The target was the CRISPR-associated endoribonuclease Cas2 from the PVC group.

Target sequence: MRRCYLVCYDIRDPKRLRRVHKVLKGYGEAWQLSVFFCVLQDIDRVRLQSELEEQMNLSEDQAVILDLGASEQEARKAATVIGHSLPEQYGGVVVV

Starting binder, a nanobody numbered sequentially along its chain: QVQLQESGGGLVQAGGSLRLSCAASGRTDSDTIYGWFRKAPGKEREFVAAIILRVDRTYYADSVKGRFAFSRDNAKNTVYLQMNSLKPEDTAVYYCVAIVLSEETDGGPGAKIYWGQGTQVTVSS

Computed backbone of the complex, before any changes:
């Protein structure tokens, strides 16, 4: 059974930040800097957690995984539009 | 900086109710996500519930859905977790988390994640 997750992270080192981002690119899509949306089966959610921990310094880095449930439609309602405060132009696609 | 203080934990019989509070001090805004996690002895910290303020939506772990309800009082900068129909399996230290989403893009800012100190909930059979 696949579930939707929101992964939020605070990584204190730029090199580790790039590595964490690279891991998450293999599991989901970036919604904004430091926030990824992932649709995963349980085995992949467990694997993601392990891979993130491998890249993190657990004494100063954090990641939080929120379980948004099995409905992708309901989970995608978590999307936030950060209009003029977003500096990036990712094609103007807004997920609401 | 955000500081979180949980309260409302305690000892209750199975089937009973408790309401947890998480008072936030410091800078929070509509781009904040509040959550509750819990840690039971011998288990990893697990997700319980979250509220995403910008869209005013709540999400619950399956194990608590229908029994727990998240709410907030923006004037008091406080979120609540109403816990009904409590079971012995709900026994844990409950932690409030605030995730303040970063809007900075220069230098790689991340979400800022703040945790409370936890409040003990014990459900006796």
């Amino acid at each position: 059974m696949r579930r939707c997750y929101l992964v939020c992270y605070d990584i204190r080192d730029p090199k580790r930040l790039r590595r964490v981002h690279k891991v998450l690119k293999g599991y989901g899509e970036a919604w904004q800097l430091s926030v990824f949306f992932c649709v995963l089966q349980d085995i992949d959610r467990v694997r993601l957690q392990s891979e993130l921990e491998e890249q993190m310094n657990l004494s100063e880095d954090q990641a939080v995984i929120l379980d948004l449930g099995a409905s992708e439609q309901e989970a995608r309602k978590a999307a936030t539009v950060i209009g003029h405060s977003l500096p990036e132009q990712y094609g103007g696609v807004v997920v609401v | 900086q955000v500081q979180l203080q949980e309260s409302g934990g305690g000892l209750v019989q199975a089937g009973g109710s408790l309401r947890l509070s998480c008072a936030a001090s410091g800078r929070t805004d509509s781009d904040t996500i509040y959550g509750w996690f819990r840690k039971a002895p011998g288990k990893e910290r697990e997700f319980v519930a979250a509220i995403i303020l910008r869209v005013d939506r709540t999400y619950y772990a399956d194990s608590v859905k229908g029994r727990f309800a998240f709410s907030r009082d923006n004037a008091k900068n406080t979120v609540y977790l109403q816990m009904n129909s409590l079971k012995p399996e709900d026994t844990a230290v409950y932690y409030c988390v605030a995730i303040v989403l970063s809007e900075e893009t220069d230098g790689g800012p991340g979400a800022k994640i703040y945790w409370g100190q936890g409040t003990q909930v014990t459900v006796s059979s």

All structures and mutational effects described here were computed, and none was determined by experiment.

## Variant 1: Y59S + I113L

Y59S + I113L was worth a look because it severely impaired predicted binding. In CDR2, Y59 had lain against target L68 and A78 and hydrogen-bonded to the backbone of E74 and A78. Serine kept L68 but bonded to the target's D67 backbone instead. In CDR3, leucine retained target Q62 and V64 but lost Y9, D10 and the backbone hydrogen bond to Q62. The binder shifted, and its R57 lost a salt bridge to target E74. Either mutation could have loosened an anchor, and the starting design remained the parent.

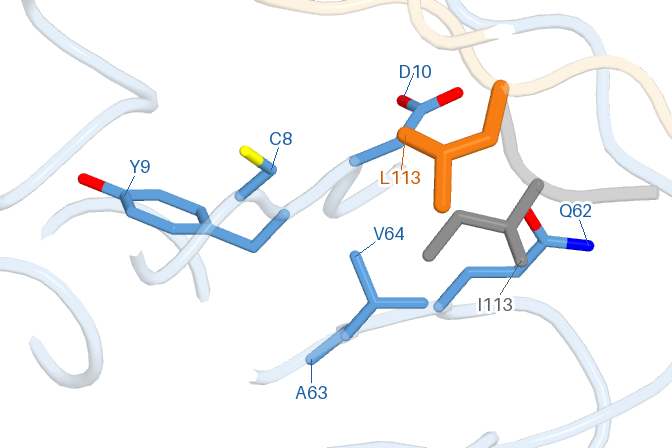
I113L near target Y9, D10, Q62 and V64, with the old side chain in gray, the new one in orange and target residues in blue. Dashes in these pictures mark polar contacts in a single prediction; the discussion ignores those that don't recur across predictions.

## Variant 2: R54A + G110L

The predicted effect of R54A + G110L on binding was neutral. In CDR2, alanine exchanged the arginine's contact with target T80 and hydrogen bond to the V81 backbone for simple packing against V81. In CDR3, G110 had only grazed target S34, whereas leucine reached L33. Binder K112 gained a salt bridge to target D10, while binder I52 lost target A78. Gains and losses may have cancelled, and neither mutation was kept.

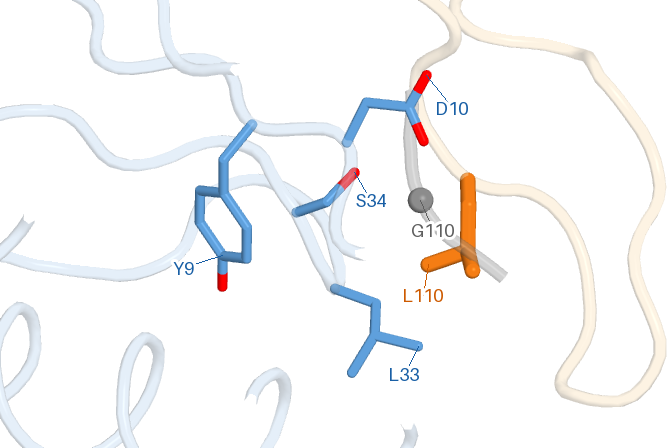
G110L beside target L33 and S34.

## Variant 3: I33F + Y59W

In terms of predicted binding, I33F + Y59W was a long step backward from the parent. I33, in CDR1, had lightly touched target L6, C8 and L66, while Y59 had joined target L68 to the helix bearing E74 and A78. The variant could not be placed reliably, so its contacts were unknown. Both mutations added bulk, and tryptophan removed the tyrosine hydroxyl, so crowding or lost hydrogen bonding was plausible. The pair was discarded.

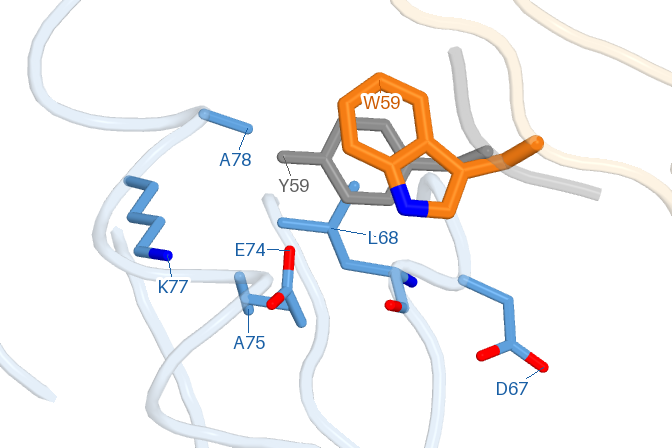
Y59W with target L68, E74 and A78.

## Variant 4: I52F + R57A

Introduced into CDR2, I52F + R57A gave improved predicted affinity. I52 had reached only target A78, but phenylalanine also met L6 and L68, spanning nonpolar side chains of the strands and the helix. R57 had formed a salt bridge with target E74 while lying against the similarly charged K77, and alanine made no lasting contact. Better hydrophobic filling, relief of repulsion or both could have outweighed the lost salt bridge. Binder Y59 also gained target A75. This variant became the parent.

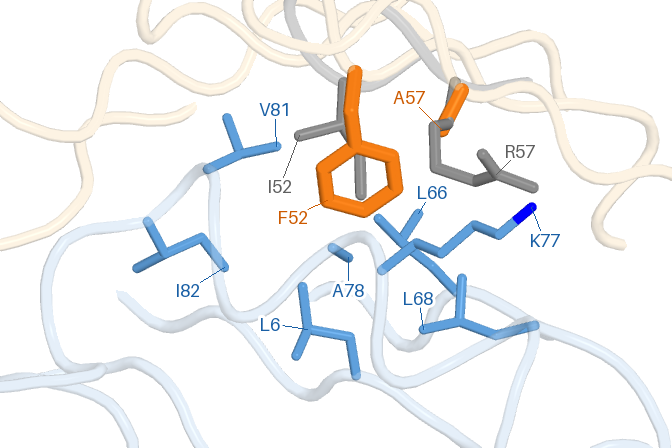
I52F + R57A among target L6, L68, K77 and A78.

## Variant 5: F52W + Y59E

F52W + Y59E merited attention because it greatly weakened predicted binding. The mutations replaced both CDR2 rings that had rested on target L68, and no dependable binding mode emerged. Tryptophan may have been too large for the space between target L6, L68 and A78. Glutamate put a negative charge where tyrosine had lain near the acidic target residues D67 and E74. These possibilities could not be separated, and the parent was retained.

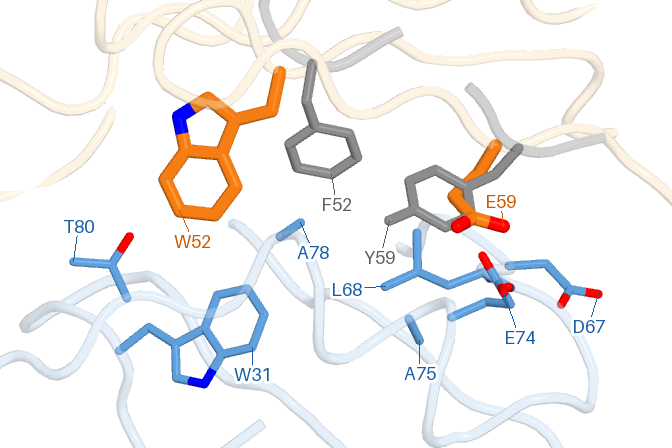
F52W + Y59E with target D67, L68, E74 and A78.

## Variant 6: F52Y + L101F

The computed effect of F52Y + L101F on binding was strongly detrimental. F52 had occupied nonpolar surroundings at target L6, L68 and A78, and L101 of CDR3 had leaned on target I82. The variant's position on the target was uncertain. Burying a hydroxyl without a partner is costly, which could have counted against tyrosine, but the larger ring at 101 might equally have interfered. Neither was carried forward.

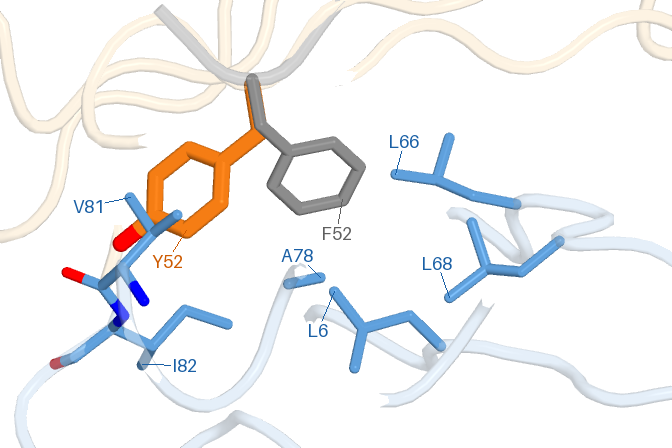
F52Y, laid onto the parent's pose, with target L6, L66, L68, A78 and V81.

## Variant 7: D31S + A111V

For predicted binding, D31S + A111V was an improvement over the parent. In CDR1, D31 had made no persistent contact, and serine just reached target V81. In CDR3, A111 had skimmed target C8, Y9, D10 and S34, whereas valine sat firmly against Y9 and S34. Binder F52 gained target V81, although binder P109 loosened from target L33. Valine plausibly filled a small gap, but removal of the aspartate's charge may also have contributed. Both mutations entered the new parent.

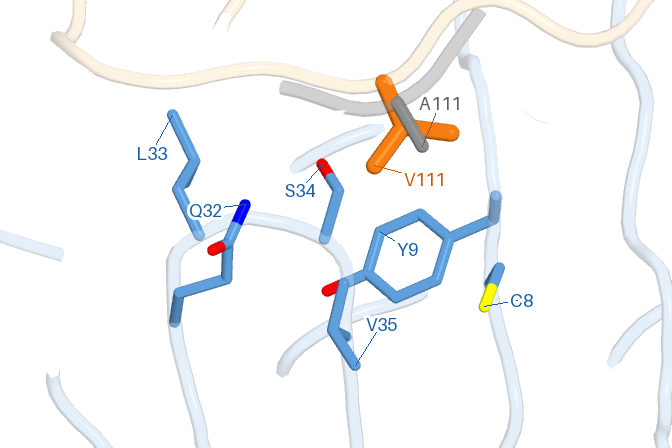
A111V beside target C8, Y9 and S34.

## Variant 8: I33L + V111I

With I33L + V111I, the binder's predicted affinity was badly compromised. Leucine at 33 kept a faint contact with target L66 but lost that with L6. Isoleucine at 111 met target C8 and Y9 instead of Y9 and S34, and binder I99 lost target L66. These modest changes did not fully explain so large a decline, though they suggested that shape mattered as well as hydrophobicity against the target's strands. The parent stood.

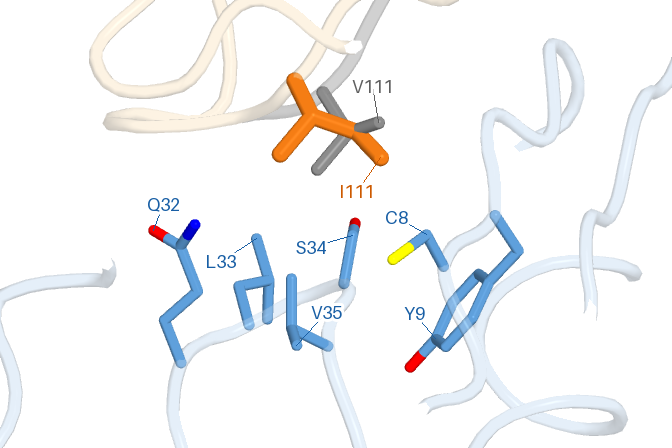
V111I with target C8, Y9 and S34.

## Variant 9: F52R + Y59I

F52R + Y59I was of interest because it sharply reduced predicted binding. In this parent, F52 had contacted target L6, L66, L68, A78 and V81, and Y59 had combined packing with a hydrogen bond to the target's E74 backbone. No trustworthy complex was obtained for the variant. Arginine presumably suited the nonpolar patch poorly, while isoleucine offered neither the reach nor the hydroxyl of tyrosine. Both were dropped.

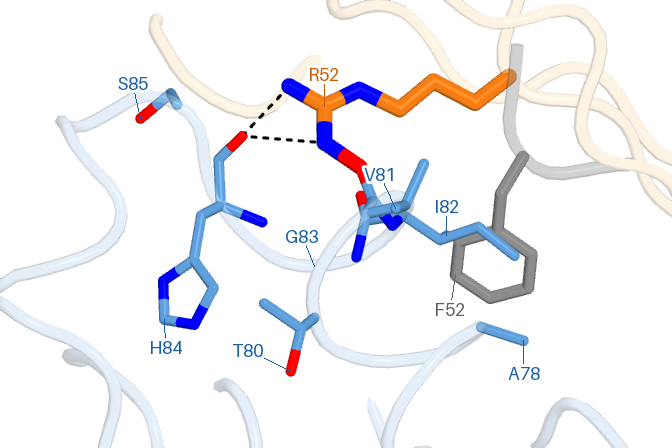
F52R with target A78, T80, V81 and I82.

## Variant 10: V55N + P109F

The effect of V55N + P109F on modelled binding was negligible. In CDR2, asparagine preserved the valine's contact with target V81 and added a hydrogen bond to the K77 backbone. In CDR3, phenylalanine merely brushed target Q32 and L33, much as proline had brushed L33. The new bond may only have repaid the cost of displacing water, and the ring found little to cover. The parent was unchanged.

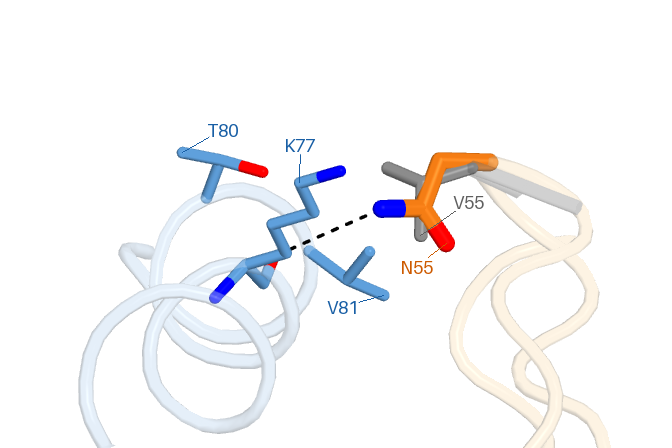
V55N beside target K77, T80 and V81.

## Variant 11: S31A + Y59A

In predicted binding, S31A + Y59A fell far behind the parent. Alanine at 31 lost the serine's slight contact with target V81. Alanine at 59 still touched target L68 but gave up A75 and the hydrogen bond to the E74 backbone. The binder moved, bringing its A57 against target A78. Loss of the tyrosine seemed the likelier cause, since every variant replacing it had fared poorly, although none had changed it alone. The pair was rejected.

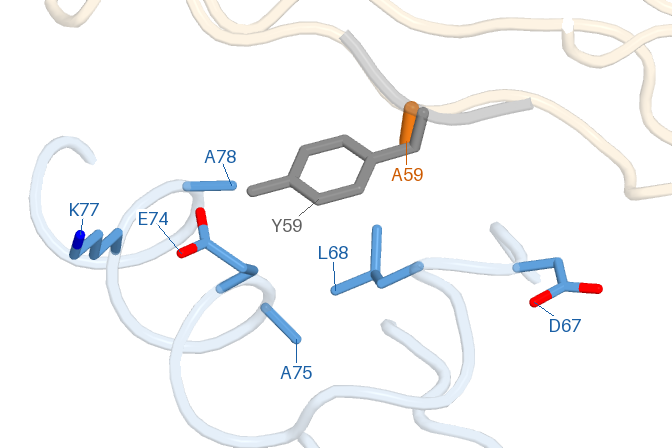
Y59A with target L68, E74, A75 and A78.

## Variant 12: I33F + P109T

Placed in the binder, I33F + P109T lowered predicted affinity. Phenylalanine turned the light contacts of I33 into firm packing against target L6, C8 and L66. Threonine traded the proline's marginal contact with target L33 for contact with D10 and a hydrogen bond to the Y9 backbone. The contacts did not explain the decline, and strain or a more flexible CDR3 was only a conjecture. A richer interface had not meant a better prediction, and the parent was kept.

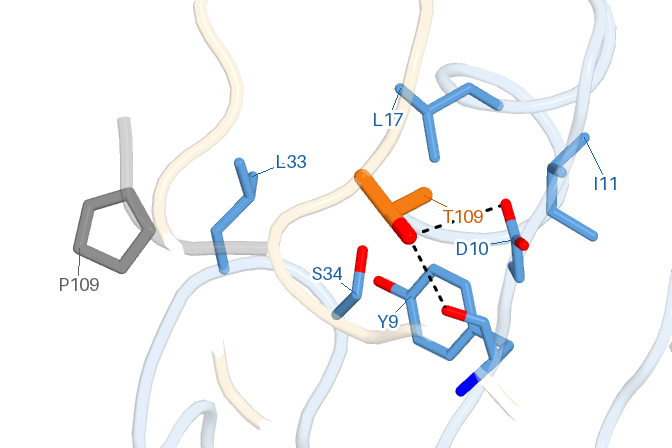
P109T near target Y9, D10 and L33, with the parent laid onto the variant's pose.

## Variant 13: P109D + K112R

P109D + K112R was instructive because it left predicted binding about where it was. Aspartate hydrogen-bonded to target S34 but brought a negative charge close to D10. Arginine maintained the salt bridge that K112 had made with target D10, without the lysine's proximity to the positive R12. One repulsion had apparently been exchanged for another, and neither CDR3 mutation was adopted.

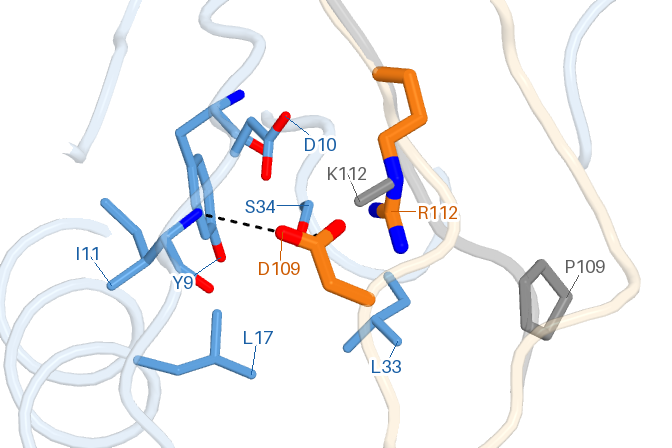
P109D + K112R near target D10, L33 and S34, with the parent laid onto the variant's pose.

## Variant 14: R54T + G107R

The predicted effect of R54T + G107R was neutral. Threonine touched target V81 as arginine had, suggesting that a long, charged side chain was unnecessary at 54. In CDR3, G107 had made no stable contact, and arginine only skimmed target L17 and L33. A new hydrogen bond between framework E44 and target Q49 came with no evident net benefit. The parent remained in place.

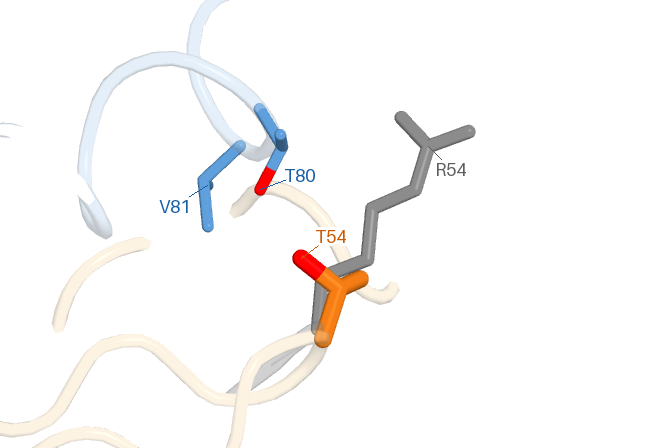
R54T beside target T80 and V81.

## Variant 15: I99V + I113V

In terms of computed binding, I99V + I113V was a major setback relative to the parent. I99 had covered target C8, V64 and L66, while I113 had lain against target Y9, Q62 and V64 and made a backbone hydrogen bond to Q62. The variant had no convincing docked arrangement. Shortening two CDR3 side chains that converged on target V64 may have left the center of the interface underfilled. Neither mutation was retained.

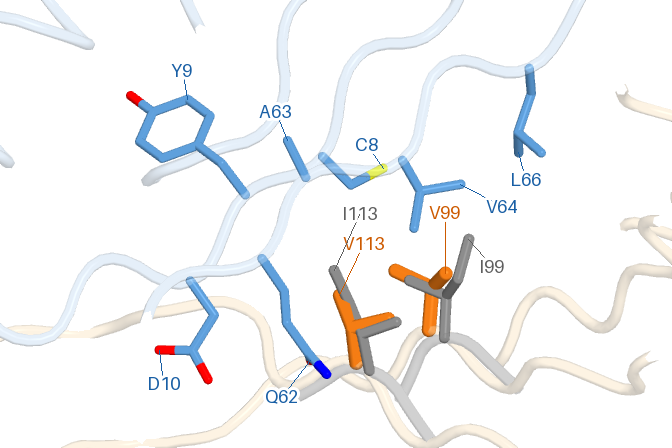
I99V + I113V with target C8, Y9, Q62, V64 and L66.

## Variant 16: L101V + I113Y

Introduced into CDR3, L101V + I113Y gave a much poorer predicted affinity, and the complex could not be modelled with confidence. Valine may have fallen short of target I82, which L101 had reached. Tyrosine may have overfilled the isoleucine's site at target Y9, Q62 and V64. Variants with leucine, valine or tyrosine at 113 had all fared badly, consistent with a shape-specific site, though each carried a second mutation. The parent was kept.

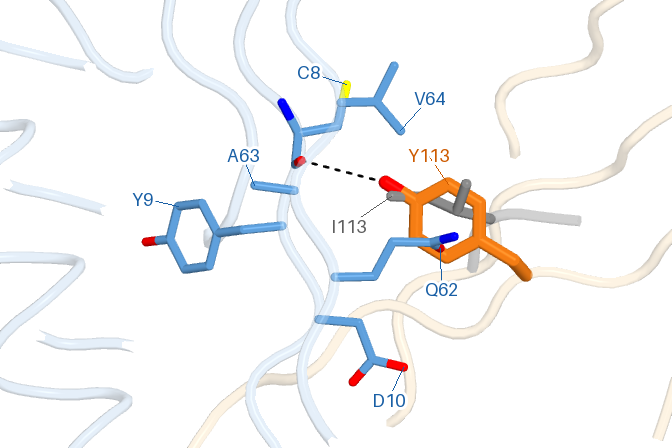
I113Y with target Y9, Q62 and V64.

## What the predictions favored

The best design carried D31S + I52F + R57A + A111V. Its interface was modelled with confidence, and its predicted binding was far better than that of the starting nanobody.

Final sequence: QVQLQESGGGLVQAGGSLRLSCAASGRTDSSTIYGWFRKAPGKEREFVAAIFLRVDATYYADSVKGRFAFSRDNAKNTVYLQMNSLKPEDTAVYYCVAIVLSEETDGGPGVKIYWGQGTQVTVSS

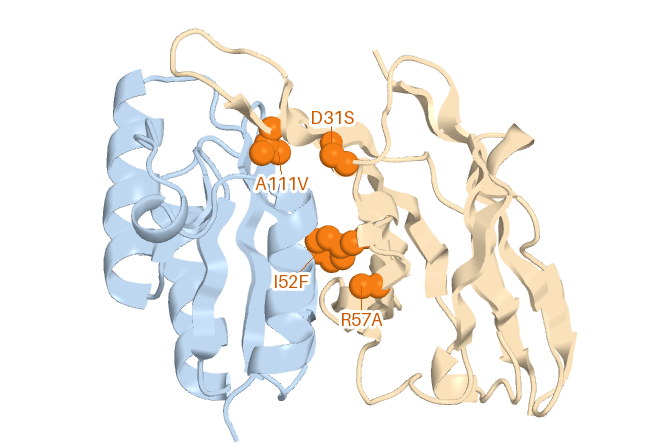
The final complex, with the target in pale blue, the binder in pale orange and the side chains that differ from the start as orange spheres.

The predictions favored closely fitted nonpolar side chains over the target's strands and adjoining helix, although paired mutations left each individual preference an inference. In CDR2, these were phenylalanine at 52, spanning target L6, L66, L68, A78 and V81, and tyrosine at 59, combining packing with a hydrogen bond to the target's E74 backbone. In CDR3, they were isoleucines at 99 and 113 around target V64, leucine at 101 against target I82, and valine at 111 against target Y9 and S34. Small, uncharged residues were favored at binder positions 31 and 57.

Framework F37 and F47, never varied, covered target L66. Polar support came from binder D62 with target R3, binder W115 with target Q62, and a positive residue at binder position 112 with target D10. Binder positions 54, 55, 107 and 110, and in some pairings 109, accepted changes without predicted gain.

The predictions argued against replacing binder Y59 or I113, putting a larger or more polar side chain in place of F52, and exchanging I33. Even conservative substitutions near the target's strands accompanied large predicted losses, while extra hydrogen bonds at the margins brought no evident advantage.